Scientist: The target is an HTH hxlR-type domain-containing protein from Mycobacteriales.

Target sequence: MQAGAYIDSVSESSTLAYDVFAKKCPSRQVFEHVTGKWGALVLGTLGTGPQRFGEIRAQVEGISDRMLTQTLRTLCDDGLAVRATASPAHPDYQLTDAGQVVAVAVRTLIAAVEAAMERGAGG

Starting minibinder: SNETPAEKRKRYEGIVGMAFQVLDFLLELGEKELARELIRALRRLVESNGLTQFMERVDRYEAEANS

Co-folded model of the target and the binder:
Amino acid sequence: MQAGAYIDSVSESSTLAYDVFAKKCPSRQVFEHVTGKWGALVLGTLGTGPQRFGEIRAQVEGISDRMLTQTLRTLCDDGLAVRATASPAHPDYQLTDAGQVVAVAVRTLIAAVEAAMERGAGG
Amino acid sequence: SNETPAEKRKRYEGIVGMAFQVLDFLLELGEKELARELIRALRRLVESNGLTQFMERVDRYEAEANS
């Protein structure tokens, strides 16, 4: 019996496809890139629409050109962003559908943690 | 071109799974408006990429977020 395929076909749980804690899970690398120092912030700026390199840099306080270049390349390689080709003079970066899901998830997770801490403190 | 169709599908399934885990967390915290925002983005991803096996689960999260 092929355990991986059998488990996927029998279980309604998301254990194999969704388990970021498993080292071999395809989503783990994406999770690590997104939760790194710059990935979440860059994703956040792109959540409002296409942005030029300089616009992103201006919004992400403290990021260097080298780190922004590396972060954007990584997000594009992960399929979360694309370098837009529709711009006639200067390329923009924008989120893919998958990138929008991840960007909203990052924003809402941060906000939810802050809300939970406020509820406990106010409590 | 570097990624096979099967690899791309598995990567997208991983992103969906992460989103479900975040939704469980948000709903436990009572953050229903944030959960609804995530559900909307997740539905677009699932529909746009033909991942229809997840639609029933997305519908269930939406019902819970609206209750």
């Amino acid at each position: 019996m092929q355990a991986g395929a059998y488990i996927d076909s029998v279980s309604e749980s998301s254990t194999l496809a969704y388990d970021v804690f498993a080292k071999k899970c395809p989503s783990r690398q994406v999770f690590e890139h997104v939760t790194g120092k710059w990935g979440a912030l860059v994703l956040g700026t792109l959540g409002t629409g296409p942005q030029r390199f300089g616009e992103i840099r201006a919004q992400v306080e403290g990021i260097s050109d080298r780190m922004l270049t590396q972060t954007l390349r990584t997000l594009c390689d992960d399929g979360l962003a694309v370098r837009a080709t529709a711009s006639p003079a200067h390329p923009d970066y924008q989120l893919t559908d998958a990138g929008q899901v991840v960007a909203v998830a990052v924003r809402t997770l941060i906000a939810a943690v802050e809300a939970a801490m406020e509820r406990g403190a106010g409590g | 071109s570097n990624e096979t169709p099967a690899e791309k599908r598995k990567r997208y399934e991983g992103i969906v799974g992460m989103a479900f885990q975040v939704l469980d967390f948000l709903l436990e915290l009572g953050e229903k408006e944030l959960a609804r925002e995530l559900i909307r983005a997740l539905r677009r991803l699932v529909e746009s990429n033909g991942l229809t096996q997840f639609m029933e689960r997305v519908d269930r999260y939406e019902a819970e977020a609206n209750s």

Every structure and outcome here is a computational prediction about the interface, not a measurement.

Take R11S/Y12F in the binder's first helix and L38F in its second. The starting design, our baseline, has no reliable docking position, so their original contacts are unknown. Do these mutations favour or disfavour complex formation?

Colleague: They are predicted to disfavour it. The binder still has no definite place on the target, so there are no contacts to explain why.

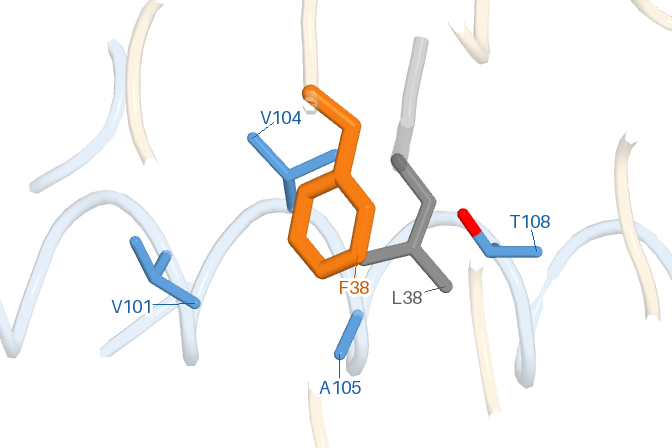
L38F near target V101, V104, A105 and T108, with the old side chain gray, the new one orange and target residues blue. Each close-up shows one of several predicted models, with close polar atoms joined by dashes; the description keeps to bonds found in a majority of the models.

Scientist: Does L26M/L29Q/R57L, in the first and third helices of that unplaced baseline, weaken binding?

Colleague: No, predicted binding looks about the same. Two leucines go and another appears, but docking remains uncertain.

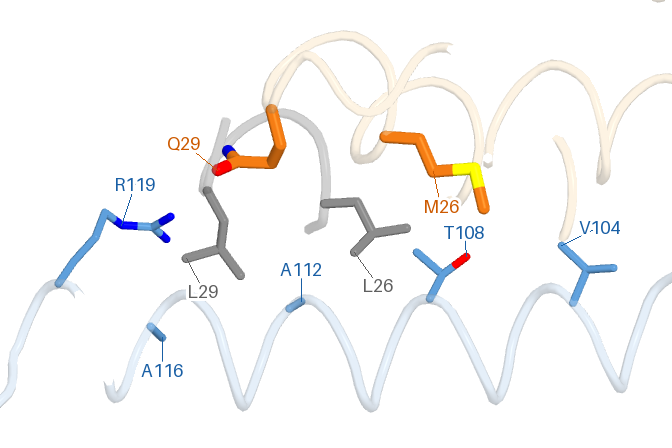
L26M/L29Q with target V104, T108, A112 and R119.

Scientist: M18 and Q21, in the first helix, have no known partners either. Would you expect M18L/Q21R to loosen the binder's hold?

Colleague: No, the modelled hold is essentially unchanged. A branched side chain and an added positive charge leave the position unresolved.

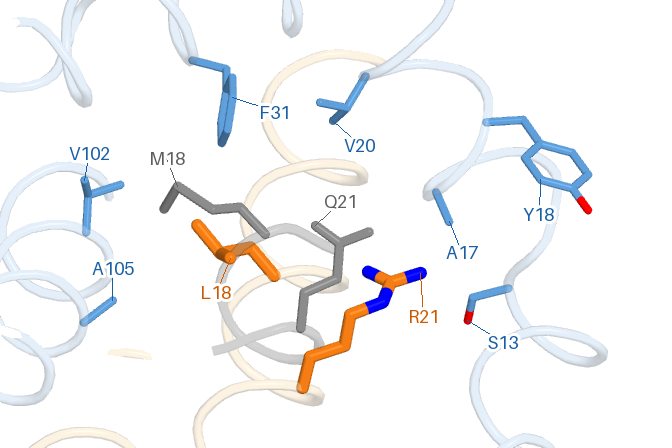
M18L/Q21R with target A17, Y18, V20 and V102.

Scientist: Can you tell me whether V22N/L26F/F54I, again in the first and third helices, damages the interface?

Colleague: Yes, binding is predicted to suffer. A hydrophobic valine becomes polar and two other side chains change shape, but without a dependable docking I can't assign a cause.

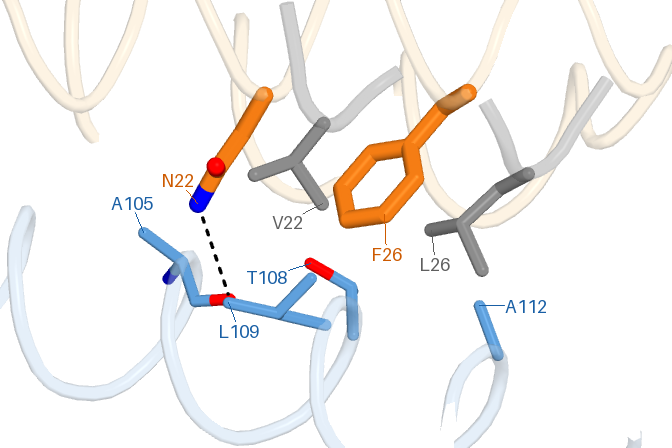
V22N/L26F with target A105, T108, L109 and A112.

Scientist: Does K10T/Q21H, at first-helix positions with no established contacts, leave binding intact?

Colleague: Yes, it is essentially untouched in the prediction. Neither new residue keeps a consistent contact with the target.

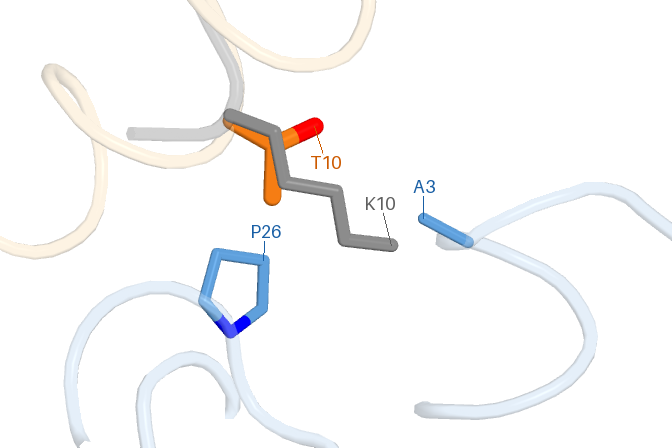
K10T with target A3 and P26.

Scientist: G17H/N49H puts a histidine in each of the first two helices, also where contacts are unknown. Is complex formation favoured or disfavoured?

Colleague: Neither, as modelled. Binder H17 only grazes target L16, and H49 finds no lasting partner.

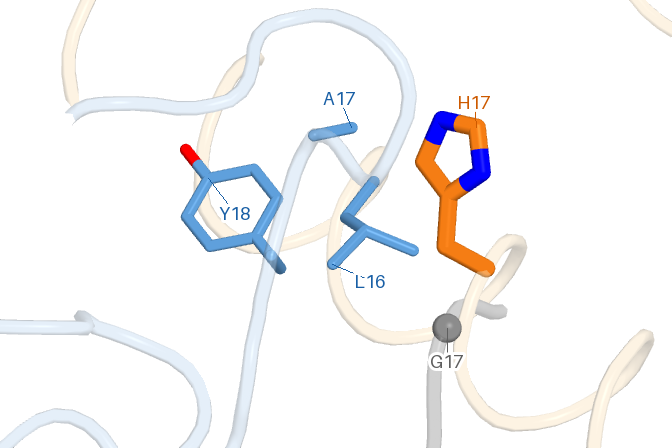
G17H with target L16, A17 and Y18.

Scientist: Does E13G/A19Q, in the first helix of the same unplaced binder, weaken binding?

Colleague: Yes, it is predicted to. Glycine tends to destabilise helices, which could contribute, but the docking is too uncertain to say. The starting design remains the baseline.

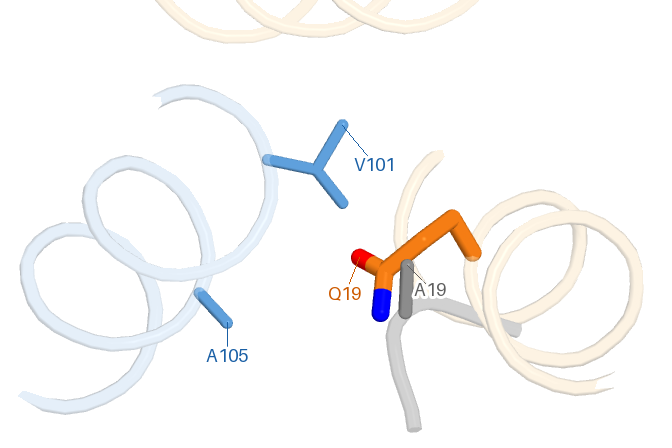
A19Q with target V101 and A105.

Scientist: Would you expect Q21E/A41P to loosen the hold? These sit in the first and second helices, with no partners assigned so far.

Colleague: No, the predicted hold becomes much tighter, and this design is the new baseline. The binder now has a defined position. Its E21 lies against target K24, a plausible match of opposite charges, though the contact seen is packing. P41 rests on target V101 and V104. Proline often disrupts helices, but its compact nonpolar ring may suit these valines. The mutations arrive together, so neither can take the credit alone.

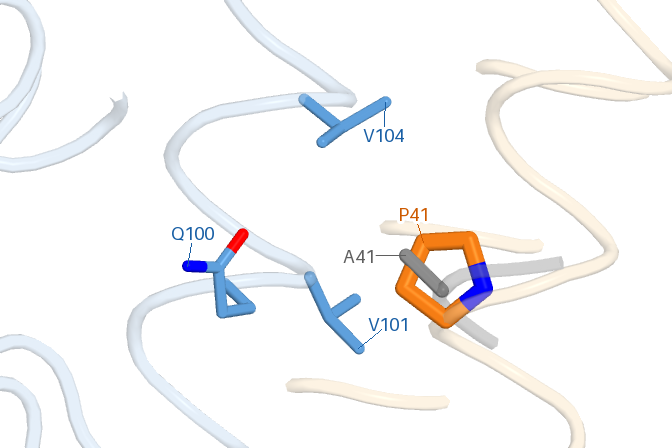
A41P with target Q100, V101 and V104.

Scientist: In the first helix, R11 touches target V30 and D78 and hydrogen-bonds to the D78 backbone, E21 meets target K24, and L26 meets target T108. Does R11T/E21D/L26Y damage the interface?

Colleague: Yes, predicted binding suffers badly, and the defined docking is lost. Threonine and aspartate may be too short to reach the old partners, or tyrosine too bulky beside target T108. Any of these could be responsible.

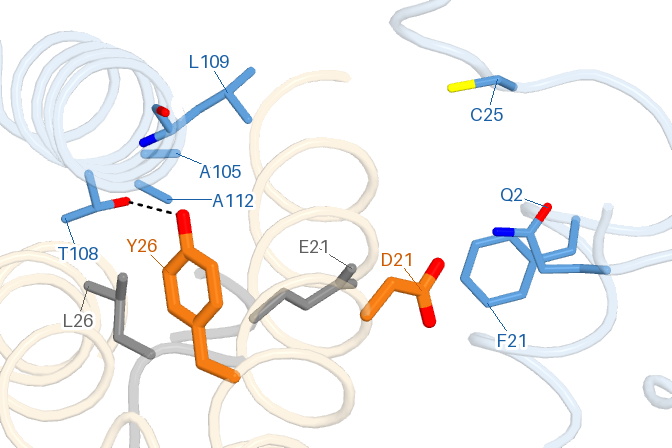
E21D/L26Y with target F21, C25, T108 and L109.

Scientist: Binder S1 has no regular partner, E31 in the loop after the first helix brushes target A112 and A115, and L42 in the second helix brushes target V101. Does S1N/E31Y/L42Y leave binding intact?

Colleague: No, it severely impairs predicted binding, and the binder again loses its place. The old contacts are too slight to explain that, though the tyrosines might crowd the interface or disturb the binder's fold.

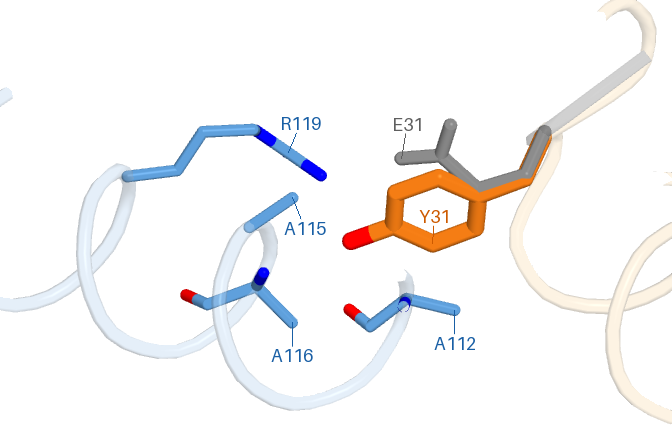
E31Y, laid onto the baseline's pose, with target A112, A115 and R119.

Scientist: In the first helix, Y12 sits against target A98, and I15 against target V101 and V102. Is complex formation favoured or disfavoured by S1F/Y12F/I15L?

Colleague: It is strongly disfavoured in the prediction. The binder shifts: F1 reaches target D77, F12 hardly meets A98, and L15 contacts A98, V101 and V102. New contacts form elsewhere, but binder M18 loses target V102 and binder L34 trades target T108 for V104. Even conservative swaps may upset the fit, although the new terminal phenylalanine could also be the cause.

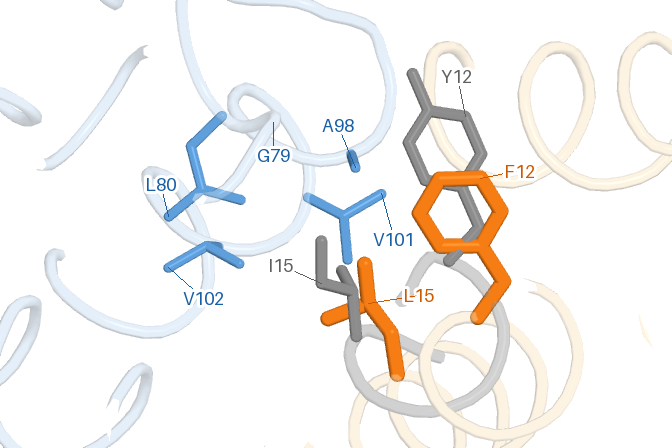
Y12F/I15L with target A98, V101 and V102.

Scientist: R11 has its contacts with target V30 and D78, including the backbone hydrogen bond, while S48 in the second helix just skims target D97. Does R11L/S48R weaken binding?

Colleague: No, it strengthens predicted binding and becomes the baseline. L11 gives up the hydrogen bond and nestles against target P26 and V30, while R48 forms a salt bridge with target D97. Binder V22 loses its packing with target A105. Leucine on a nonpolar patch and arginine beside an acid both make sense, and either might drive the gain.

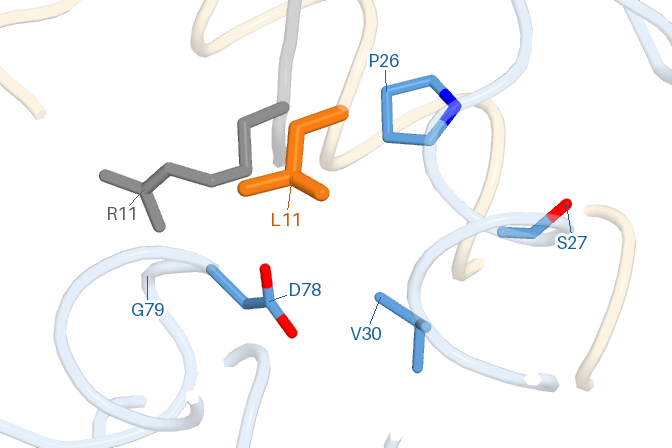
R11L with target P26, V30, D78 and G79.

Scientist: Y12 rests on target A98. In the second helix, R44 and N49 lightly touch target Q100 and D97, respectively. Would you expect Y12N/R44H/N49H to loosen the hold?

Colleague: No, the computed hold tightens, so these mutations join the baseline. N12 only skims target A98, but both histidines lie against target D97 and hydrogen-bond to it, and binder L11 picks up target G79. Hydrogen-bond donors around that acid may be the benefit. N49H brought no gain alongside G17H earlier, so any contribution probably depends on the binder already being well placed.

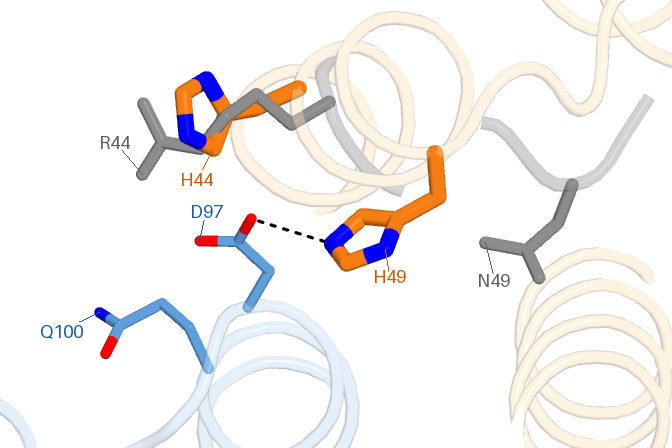
R44H/N49H with target D97 and Q100.

Scientist: E3, near the binder's N-terminus, grazes target D77, D78 and G79, and R48 has its salt bridge to target D97. Can you tell me whether E3Y/R48H damages the interface?

Colleague: No, binding is predicted to hold, and the baseline stays. Y3 hydrogen-bonds to the backbone of target D77 and leans on D78, while H48 loses touch with the target. Binder F25 gains target V113, but L11 loses G79 and M18 loses F21. Gains and losses may cancel, or the salt bridge may be dispensable.

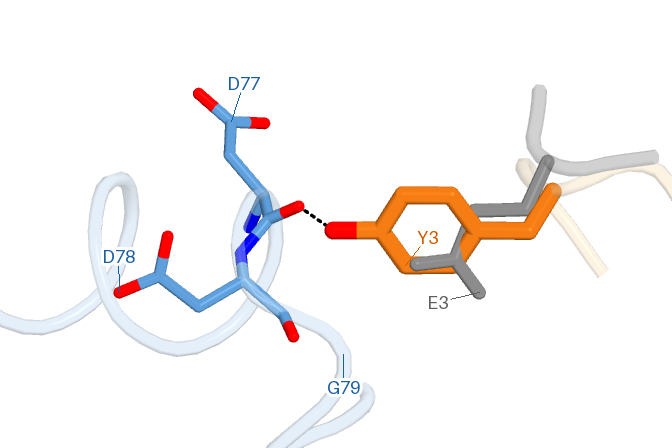
E3Y with target D77, D78 and G79.

Scientist: L38, in the second helix, lies on target V104 and A105. With E3 as before, does E3D/L38V leave binding intact?

Colleague: Yes, the prediction is essentially unchanged. D3 has no persistent contact, while V38 keeps target V104 and meets T108. Binder V22 regains target A105, and F25 reaches target V20. A smaller hydrophobic residue seems acceptable here, perhaps because nearby packing adjusts.

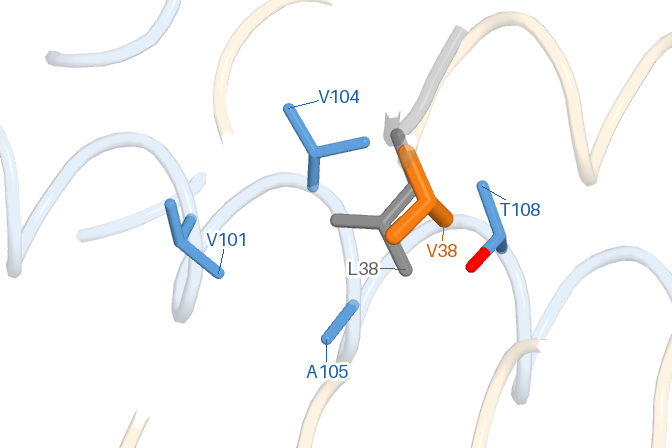
L38V with target V101, V104, A105 and T108.

Scientist: A19 in the first helix and L42 in the second both brush target V101. Does A19G/L42I favour or disfavour complex formation?

Colleague: Neither, according to the prediction. G19 loses its faint contact, while I42 sits more fully against target V101. These small changes may offset each other or simply matter little.

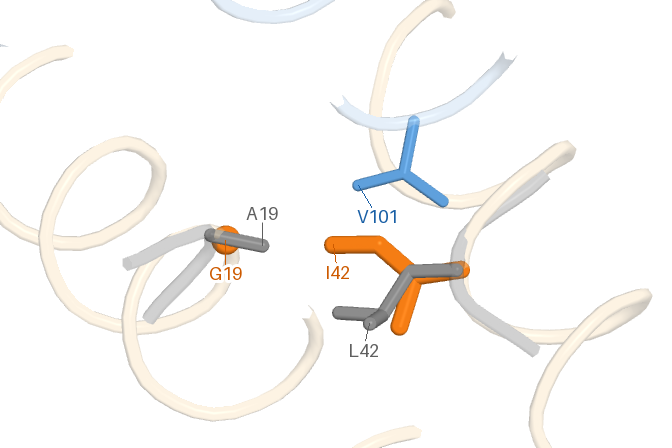
A19G/L42I with target V101.

Scientist: L34, in the second helix, covers target T108, A111 and A112, and R48 pairs with target D97. Does L34K/R48T weaken binding?

Colleague: No, predicted binding looks unaffected. K34 keeps the same partners, probably because lysine's long hydrocarbon stem can stand in for leucine. T48 hardly reaches target D97, while binder F25 gains target V113 and E31 packs against target A112. Again the salt bridge at 48 goes without a net cost, and the baseline stands.

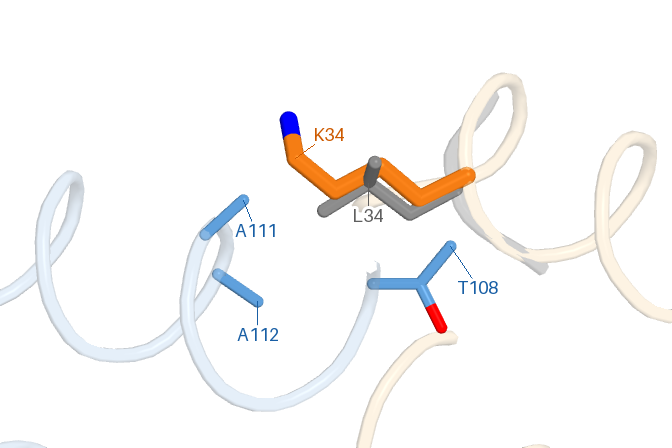
L34K with target T108, A111 and A112.

Scientist: In this baseline, E31 forms a salt bridge with target R119, and L34 and R48 have the contacts just described. Would you expect E31Y/L34V/R48Y to loosen the hold?

Colleague: Yes, the modelled hold loosens. Y31 lies on target A112 and A115 but loses the salt bridge, V34 retains only target T108, and Y48 has no stable partner. Binder M18 also loses target F21. Since other replacements at 48 are tolerated, I suspect the lost charge at 31 or the shorter reach at 34, though neither is isolated.

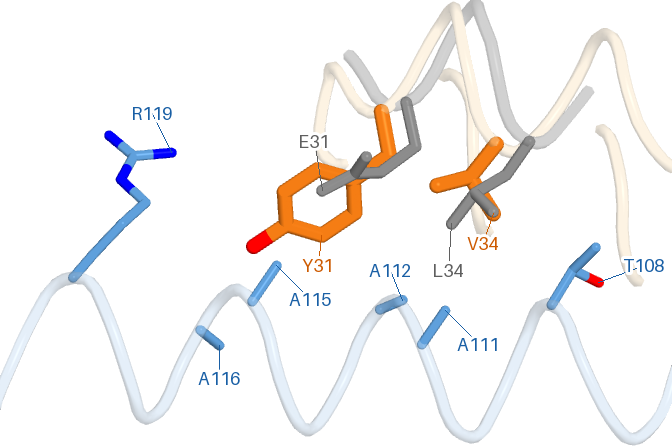
E31Y/L34V with target T108, A111, A112 and R119.

Scientist: In the first helix, V22 lightly touches target F21, A105 and T108, F25 rests on target A17 and L109, and L29 skims target Y6 and A112. Does V22Y/F25N/L29D damage the interface?

Colleague: Yes, binding is expected to suffer. Y22 meets target A105 and hydrogen-bonds to T108 and the L109 backbone, but N25 and D29 make no sustained contact. Binder L26 loses target T108, and L34 loses target A111 and A112. The new hydrogen bonds apparently cannot repay the lost hydrophobic packing, and the larger tyrosine may itself push neighbours away.

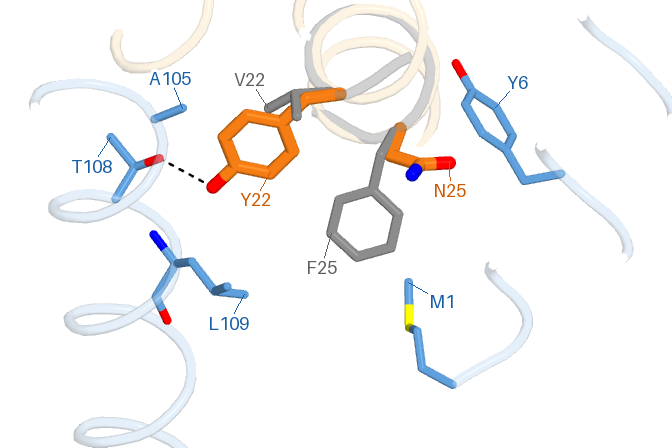
V22Y/F25N, with the old binder laid onto the new pose, beside target A105, T108 and L109.

Scientist: Which design comes out best overall?

Colleague: The baseline carrying R11L/Y12N/Q21E/A41P/R44H/S48R/N49H. It is predicted to bind far better than the starting design, with a confidently modelled interface.

Final sequence: SNETPAEKRKLNEGIVGMAFEVLDFLLELGEKELARELIRPLRHLVERHGLTQFMERVDRYEAEANS

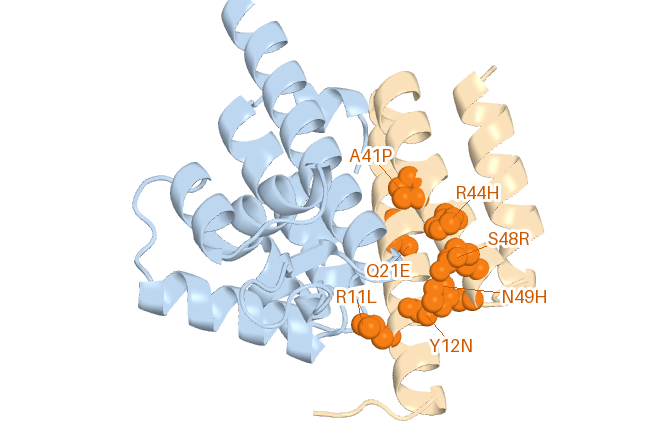
The whole final complex, with the target pale blue, the binder pale orange and side chains that differ from the start as orange spheres.

Scientist: So what does this target want from a binder?

Colleague: The predictions favour two helices laying mostly nonpolar side chains along the target's helical surface from A98 to A112. From the binder's first helix, I15 covers target A98, V101 and V102, M18 covers F21, V102 and A105, F25 meets A17 and L109, and L26 meets T108. Binder L11 adds a contact at target G79. From the second helix, binder position 34 seems to need leucine's or lysine's reach, 38 accepts leucine or valine, and compact P41 and hydrophobic L45 sit by target V101.

Around that core, they favour complementary polar groups: binder E21 beside target K24, E31 with target R119, E37 with target R107, and the histidines at 44 and 49 with target D97. Binder R48 also pairs with that aspartate but appears replaceable.

They argue against aromatic residues at binder positions 26 and 31, tyrosine at 42, shortening 21 or 34, and making 22 or 25 polar. Each of those comes bundled with other mutations, so they are cautions rather than rules. Overall, the predictions favour preserving the hydrophobic fit and adding polar contacts at its edges.